User: What surface does this nanobody cover on its target, a Bet v I/Major latex protein domain-containing protein from Pentapetalae?

Target: MAEETQPRWEGKATAELKGPTPDQVWPFLADFCNVHKVFPAVDTCCRIDGVQGQPGLIRYCTSTALGDDSDPSKLKWANERLLMMDPSKKCFSYEVLDNNMGFKNYVATVRVMPMNDEDGKMRGCMIEWSFVSNPVEGWGLQDLSSLIDISVQSMAKKIENAIQEASG

Starting nanobody: EVQLVESGGGLVQPGGSLRLSCAASGFTFSKKGMSWVRQAPGKGLEWIGRITYDGRTYYNPSLQSLVTISRDNSKNTLYLQMNSLRAEDTATYYCARFGWKDNKFTIYWGQGTTVTVSS

Computed backbone of the complex, before any changes:
Amino acid sequence: MAEETQPRWEGKATAELKGPTPDQVWPFLADFCNVHKVFPAVDTCCRIDGVQGQPGLIRYCTSTALGDDSDPSKLKWANERLLMMDPSKKCFSYEVLDNNMGFKNYVATVRVMPMNDEDGKMRGCMIEWSFVSNPVEGWGLQDLSSLIDISVQSMAKKIENAIQEASG
Amino acid sequence: EVQLVESGGGLVQPGGSLRLSCAASGFTFSKKGMSWVRQAPGKGLEWIGRITYDGRTYYNPSLQSLVTISRDNSKNTLYLQMNSLRAEDTATYYCARFGWKDNKFTIYWGQGTTVTVSS
Repeated sequence: MAEETQPRWEGKATAELKGPTPDQVWPFLADFCNVHKVFPAVDTCCRIDGVQGQPGLIRYCTSTALGDDSDPSKLKWANERLLMMDPSKKCFSYEVLDNNMGFKNYVATVRVMPMNDEDGKMRGCMIEWSFVSNPVEGWGLQDLSSLIDISVQSMAKKIENAIQEASG
Repeated sequence: EVQLVESGGGLVQPGGSLRLSCAASGFTFSKKGMSWVRQAPGKGLEWIGRITYDGRTYYNPSLQSLVTISRDNSKNTLYLQMNSLRAEDTATYYCARFGWKDNKFTIYWGQGTTVTVSS
């Protein structure tokens, strides 16, 4: 009933990393079951099934930042399944399975693209995080989009810093 | 109703320092975590950090050496101290409360305060 009258949600956020190449950035994103090391909203992440890099890999993620700091019973969590991963295109997608945040039929696609200046020389790269979902119960689309934007910007900075530290 | 009002923005020279304040009302401030977020012209939202209800802080690693978040629960006020400011720190700075109320996720934003770092 409600699905027939509501369009699916779509959104996209991008963040720039100045200096790093896509080859340098991709390993941080491709490490599917270690997303908590780069994605600030995720506190813990572990593999619960599947093989790294292959469709069917499932990660279990938790977040206190999306919950309520004063009420541990409000811990937020999700199981997420890798749908595809293409290292040559620096792209992967995943879906959210069981979760306590209201997500239904949520699919995200993450890709890394070179960022070139007007002369065609690479000056860094861009991370694009896009999603398609049924309306998420308990959320507004604008609030979800803002959270994704904040998360992608923060993730890009964390990866950028990690690469700079390694090269110094 | 939740209200967040930032203040303390303005023009500052490179290398300078600035403290922003956020006056909160309409909720029990002492029981809620608070965040700072900024947006440079033409850019996306950049998370600066958060402080939990009991004072623990978490920062964007790229900004951690430049900023300090604190709170005064007796005044319902959130603070952002910024040091060694650079031109790239020019942005609108927002305080925000992320969270759930009545099983709805909501981001409560202030109006924002503009910081311009320029000679």

Reply: It covers a helical stretch around target D143 and I150, plus loops around target L66 and W139, a surface mixing acidic and hydrophobic side chains. All structures and outcomes here are computed, not measured. Numbering runs sequentially along each chain, without an antibody scheme. Each mutant adds binder swaps to the reference, meaning the best design so far.

User: If the binder carries K31->Y + Y53->I, does binding get stronger?

Reply: No, it is predicted to weaken sharply. In the reference, CDR1's K31 grazes target S70, while CDR2's Y53 rests against target D69 and S70. The mutant has no reliable placement, so neither swap can be singled out.

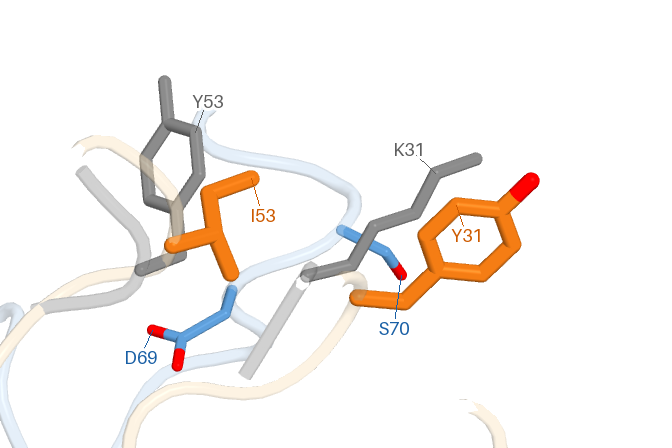
Y53->I + K31->Y beside target D69 and S70, with old side chains gray, new ones orange and target residues blue. In every panel, a dashed line is a polar contact in that particular model; some don't hold up in repeat predictions, and the text doesn't count them.

User: Is K32->Y + W100->S bad news for binding?

Reply: Yes, predicted binding suffers badly. Binder K32 only brushes target D68, but W100 in CDR3 hydrogen-bonds to the target's L66 backbone and lies against its K76, M101 and W139. Losing that large ring may matter in this setting, though the paired swaps and uncertain pose leave the cause open.

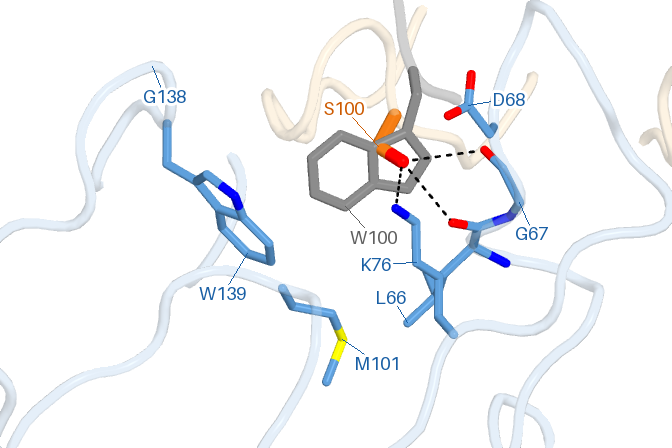
W100->S with target L66, K76, M101 and W139.

User: Predict the consequence of F105->L + T106->V for target engagement.

Reply: Probably much weaker engagement. In CDR3, F105 nestles against target L66 and W139 and pairs its backbone with target G138, while binder T106 skims target D143. No dependable pose emerges. Leucine is hydrophobic too, but may be a poor substitute for a flat ring.

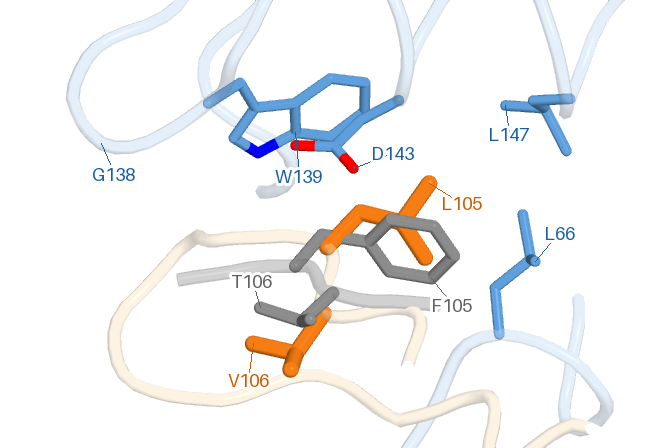
F105->L + T106->V with target L66, G138, W139 and D143.

User: Would Y53->S + G99->S bind less well than the reference?

Reply: No, it is predicted to bind far better and becomes the reference. Binder S53 gives up tyrosine's contacts with target D69 and S70, and CDR3 position 99 has no steady contact before or after.

Elsewhere, binder F98 gains target L66, and binder F105 gains target D143 and L147. Binder V37 leaves target I150, while binder R50 loses its salt bridge, and T52 its packing, with target D69. The interface seems to resettle, but the contacts do not reveal which serine helps.

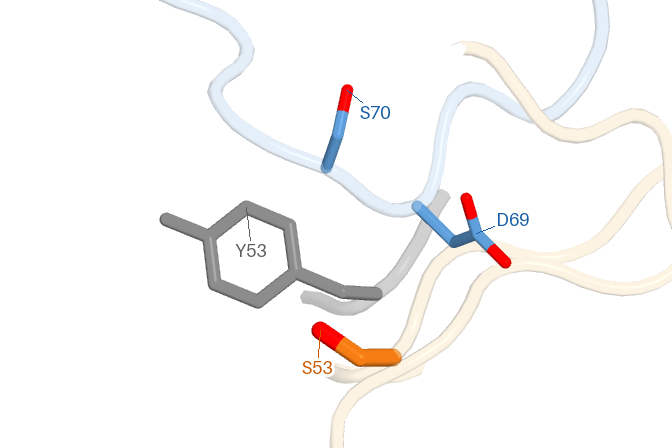
Y53->S with target D69 and S70.

User: Would R50->T + W100->R strengthen binding?

Reply: No, predicted binding falls steeply, with no trustworthy pose. CDR2's R50 leans on target L66 in the reference, and binder W100 on target A65, K76, M101 and W139. Threonine shortens the reach at 50, and arginine at 100 may bring an unwelcome positive charge near target K76.

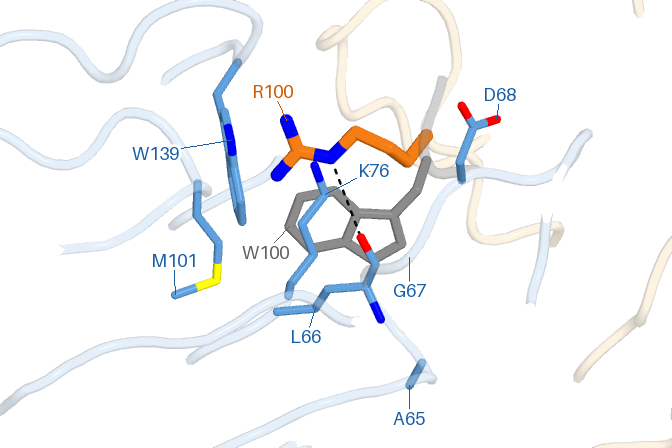
W100->R with target A65, K76, M101 and W139.

User: Is R50->S + I107->N bad news?

Reply: Yes, modelled binding suffers greatly. The swaps remove binder R50, which meets target L66, and CDR3's I107, which lightly touches target D143, S146 and L147. Short polar replacements may pack less well, but the mutant cannot be placed reliably enough to tell.

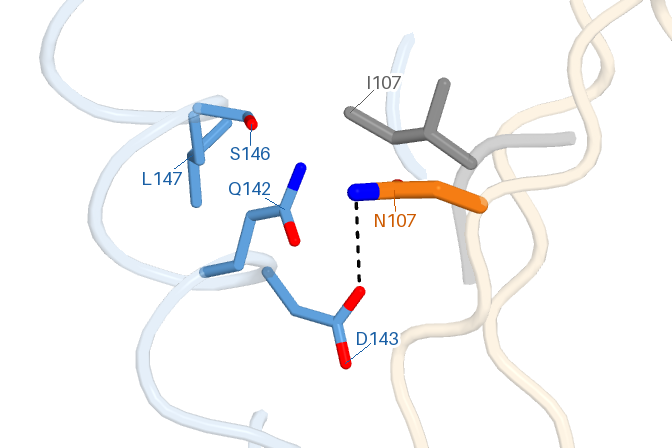
I107->N with target D143, S146 and L147.

User: What do you predict for K32->Y + T52->R?

Reply: Probably stronger engagement, and both swaps carry forward. Binder K32 barely reaches target D69, whereas Y32 settles against target D68. In CDR2, T52 has no steady partner, but R52 reaches target S70. Either contact could help, and arginine's charge plausibly suits this acidic loop.

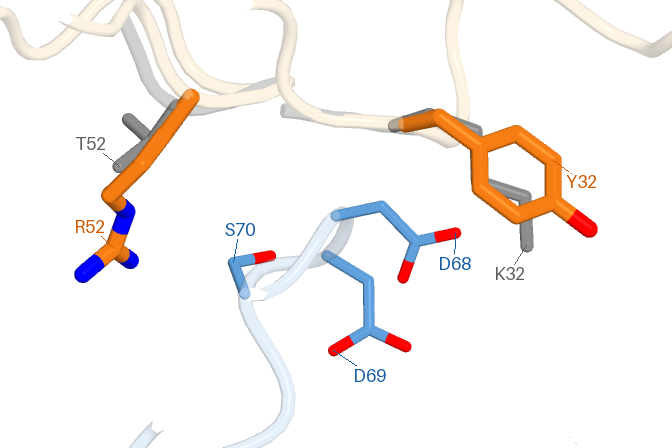
K32->Y + T52->R with target D68, D69 and S70.

User: Would Y58->N + T106->R bind less well than the reference?

Reply: No, it is expected to bind better, making it the new reference. Binder T106 only grazes target D143, while the longer, positive R106 forms a salt bridge with it. That is a plausible source of the gain, although CDR2 position 58, without steady contacts in either form, could contribute indirectly.

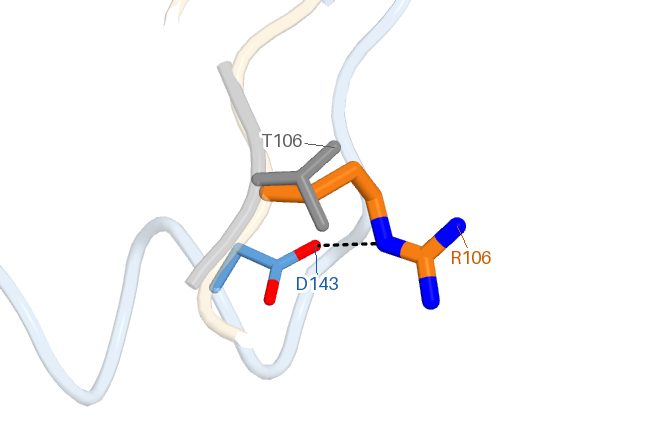
T106->R with target D143.

User: With F98->Y + S99->I, does binding get stronger?

Reply: No, it is predicted to be far weaker. In CDR3, F98 sits against target I150 and S99 brushes target D68. An added hydroxyl beside a hydrophobic residue, or a branched hydrophobe beside an acid, could fit poorly. No convincing pose is available to check either idea.

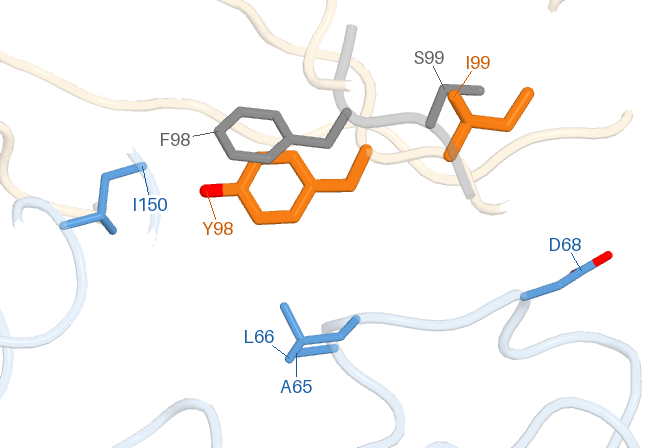
F98->Y + S99->I with target L66, D68 and I150.

User: Does K104->D + R106->W spell trouble?

Reply: Yes, computed binding drops heavily and the placement becomes uncertain. CDR3's K104 lies against target G138 in the reference, and binder R106 pairs with target D143. Tryptophan cannot keep that salt bridge, and replacing two positive residues while adding an acid probably suits this acidic area poorly.

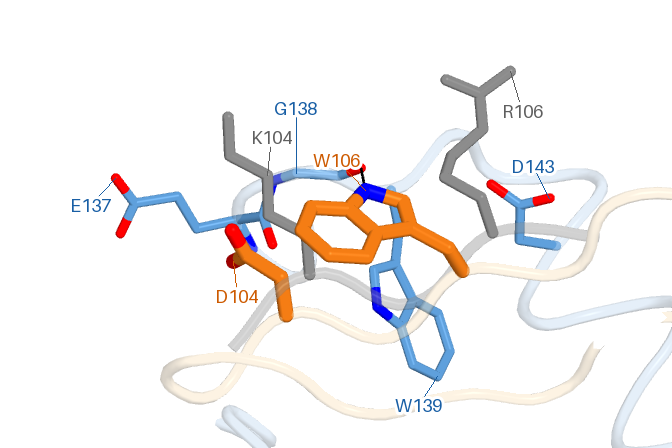
R106->W + K104->D with target E137, G138, W139 and D143.

User: Predict the effect of R52->N + F98->M.

Reply: Probably weaker engagement, so the reference stays. Binder R52 now has a salt bridge to target D69, while N52 has no steady contact. Binder M98 only skims target I150, where phenylalanine fits closely, and binder Y32 loses its packing with target D68. Binder F105 gains target L66 and binder R106 bonds to the target's G138 backbone, apparently without making up the loss.

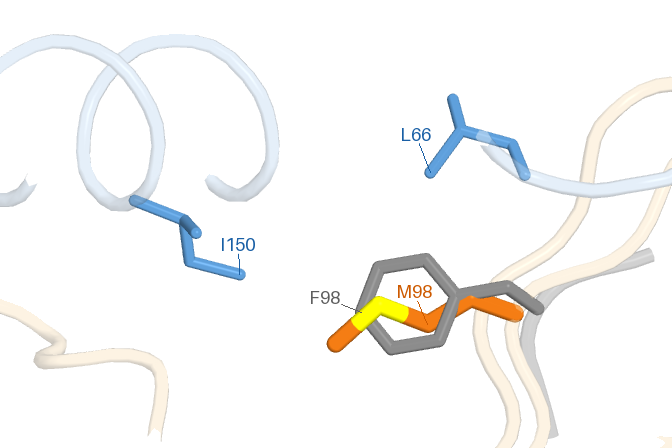
F98->M with target L66 and I150.

User: Would N103->H + F105->Q bind less well?

Reply: Yes, far less well in the prediction, with no settled pose. CDR3's N103 makes only glancing contact with target N100, E137 and W139. Binder F105 presses on target W139, D143 and L147, so trading its ring for a polar amide is the likelier problem.

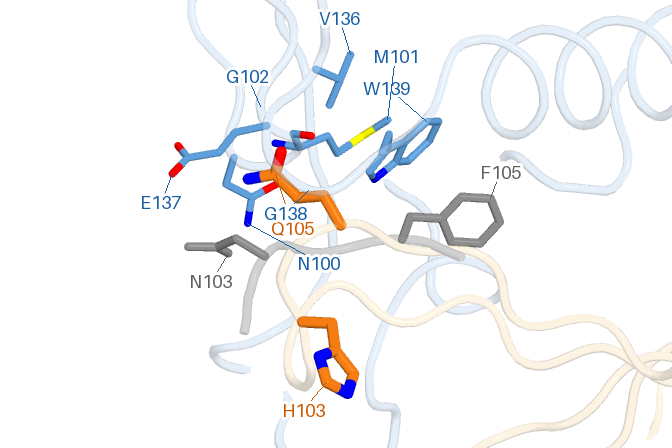
F105->Q + N103->H with target N100, E137, G138 and W139.

User: If the binder carries S99->Y + W100->G, does it bind more strongly?

Reply: No, predicted binding stays about the same, and the reference stands. Binder position 99 grazes target D68 either way. G100 loses tryptophan's packing with target K76, M101 and W139, merely brushing the target's L66 loop. Meanwhile, binder R106 gains hydrogen bonds to the target's G138 and W139 backbones and rests on W139, which may compensate. The tryptophan is dispensable in this combination.

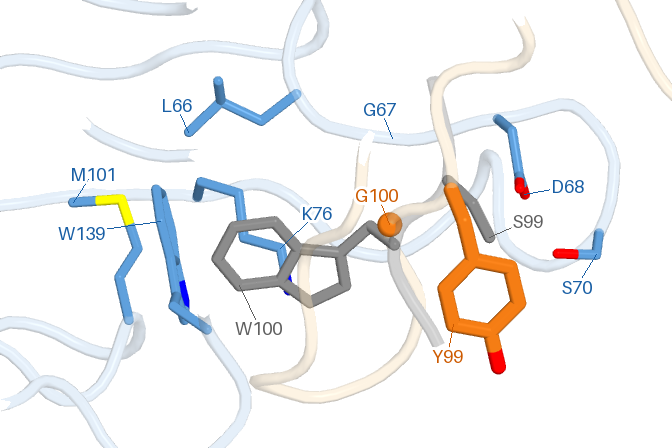
W100->G + S99->Y with target D68, K76, M101 and W139.

User: Is F105->L + R106->S bad news for binding?

Reply: Yes, predicted binding suffers severely, leaving no credible pose. The binder loses both the ring against target W139 and L147 and the charge paired with target D143. Leucine at 105 again accompanies a large loss, suggesting a need for the ring, though neither mutant isolates it.

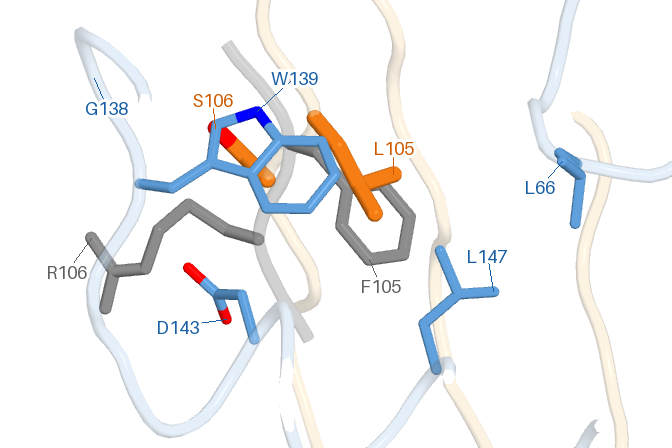
F105->L + R106->S with target W139, D143 and L147.

User: What is the likely consequence of Y32->K + W100->S?

Reply: Probably no change in engagement, so neither swap is kept. Binder position 32 trades packing against target D68 for a salt bridge with it. Binder S100 only brushes target D68 and K76, giving up tryptophan's broad contact. The earlier steep loss involving W100->S therefore seems to depend on the surrounding sequence.

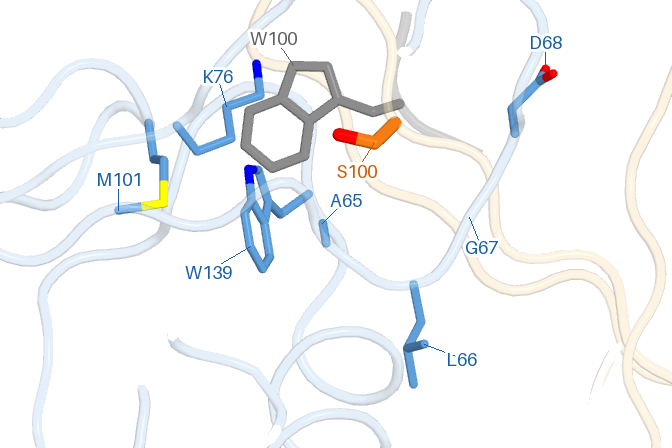
W100->S with target D68, K76, M101 and W139.

User: Would K104->N + I107->Y bind less well than the reference?

Reply: Yes, it is modelled to bind much less well. Binder K104 meets target G138, and the backbone of binder I107 hydrogen-bonds to target D143. Tyrosine might crowd the helix there, and losing lysine's charge might also cost something, but the mutant's placement is too doubtful to say.

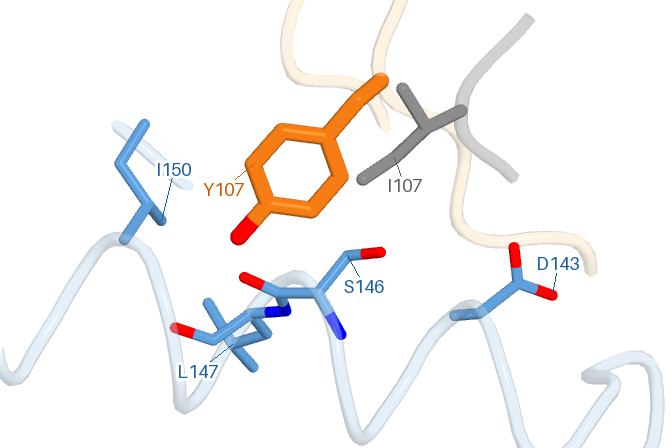
I107->Y with target D143, S146, L147 and I150.

User: Would Y32->R + F105->Y make binding stronger?

Reply: Yes, predicted binding strengthens, and this becomes the reference. Binder Y105 keeps the packing with target W139 and L147 and the backbone bond to target G138. It also lies against target L66 and hydrogen-bonds to that backbone, suggesting that tyrosine preserves the ring's fit while adding a useful hydroxyl.

Packing against target D143 passes from binder position 105 to I107. Binder R32 gives up packing with target D68 and barely reaches target D69, though its charge may contribute.

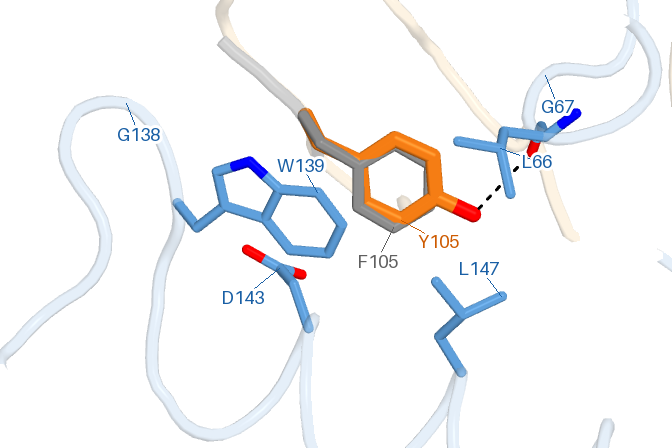
F105->Y with target L66, G138, W139 and L147.

User: Is S35->H + Y105->R bad news?

Reply: Yes, predicted binding falls sharply, with no reliable pose. CDR1's S35 hydrogen-bonds to target D68 in the reference, where histidine may be too bulky. Arginine at binder position 105 replaces the ring against target L66, W139 and L147 with a flexible, charged chain. Either could be responsible.

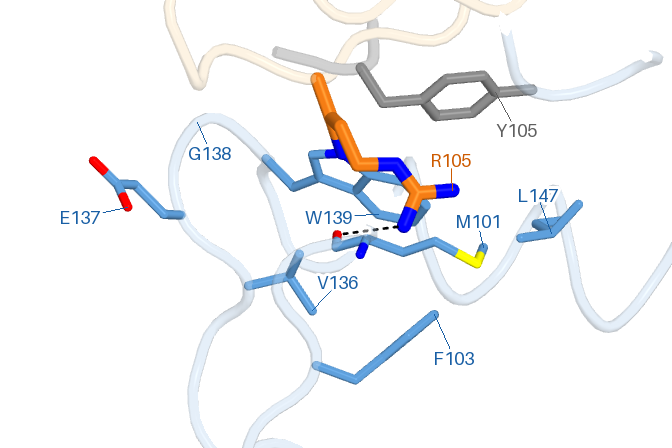
Y105->R with target M101, G138, W139 and L147.

User: Which design comes out best, and what does this target want?

Reply: The best carries K32->R + T52->R + Y53->S + Y58->N + G99->S + F105->Y + T106->R. It is predicted to bind far better than the start, with a confidently modelled interface.

Final nanobody: EVQLVESGGGLVQPGGSLRLSCAASGFTFSKRGMSWVRQAPGKGLEWIGRIRSDGRTNYNPSLQSLVTISRDNSKNTLYLQMNSLRAEDTATYYCARFSWKDNKYRIYWGQGTTVTVSS

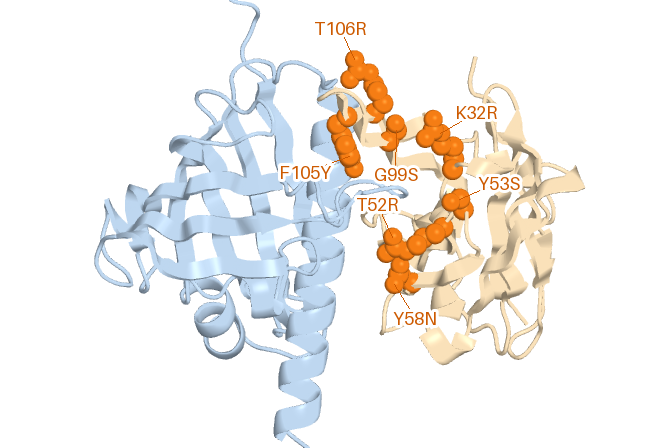
The whole final complex, with the target pale blue, the binder pale orange and side chains that differ from the start as orange spheres.

The predictions favor an aromatic ring at binder position 105, with tyrosine in the best design, against target L66, W139 and L147. They also favor binder F98 against target I150, and positive residues at binder positions 104 and 106. In the final complex, R106 meets the target's G138 backbone and W139 rather than forming its earlier salt bridge.

Along the acidic loop, binder S35 and the F98 backbone hydrogen-bond to target D68, the binder's G33 backbone to target D69, and binder R50 to the target's G67 backbone. Nearby, the favored binder has arginine at 52 and serines at 53 and 99. Its unvaried framework adds K43 against target E16, L45 against the helix around target I150, and S62 against target K157 and N161.

Binder W100 makes broad contact, yet can shrink in some combinations. The predictions disfavor mutants with leucine, glutamine or arginine at 105, and those replacing F98, R50 or I107 or removing the charges at 104 and 106. Since all swaps come in pairs, each single-position preference remains an inference.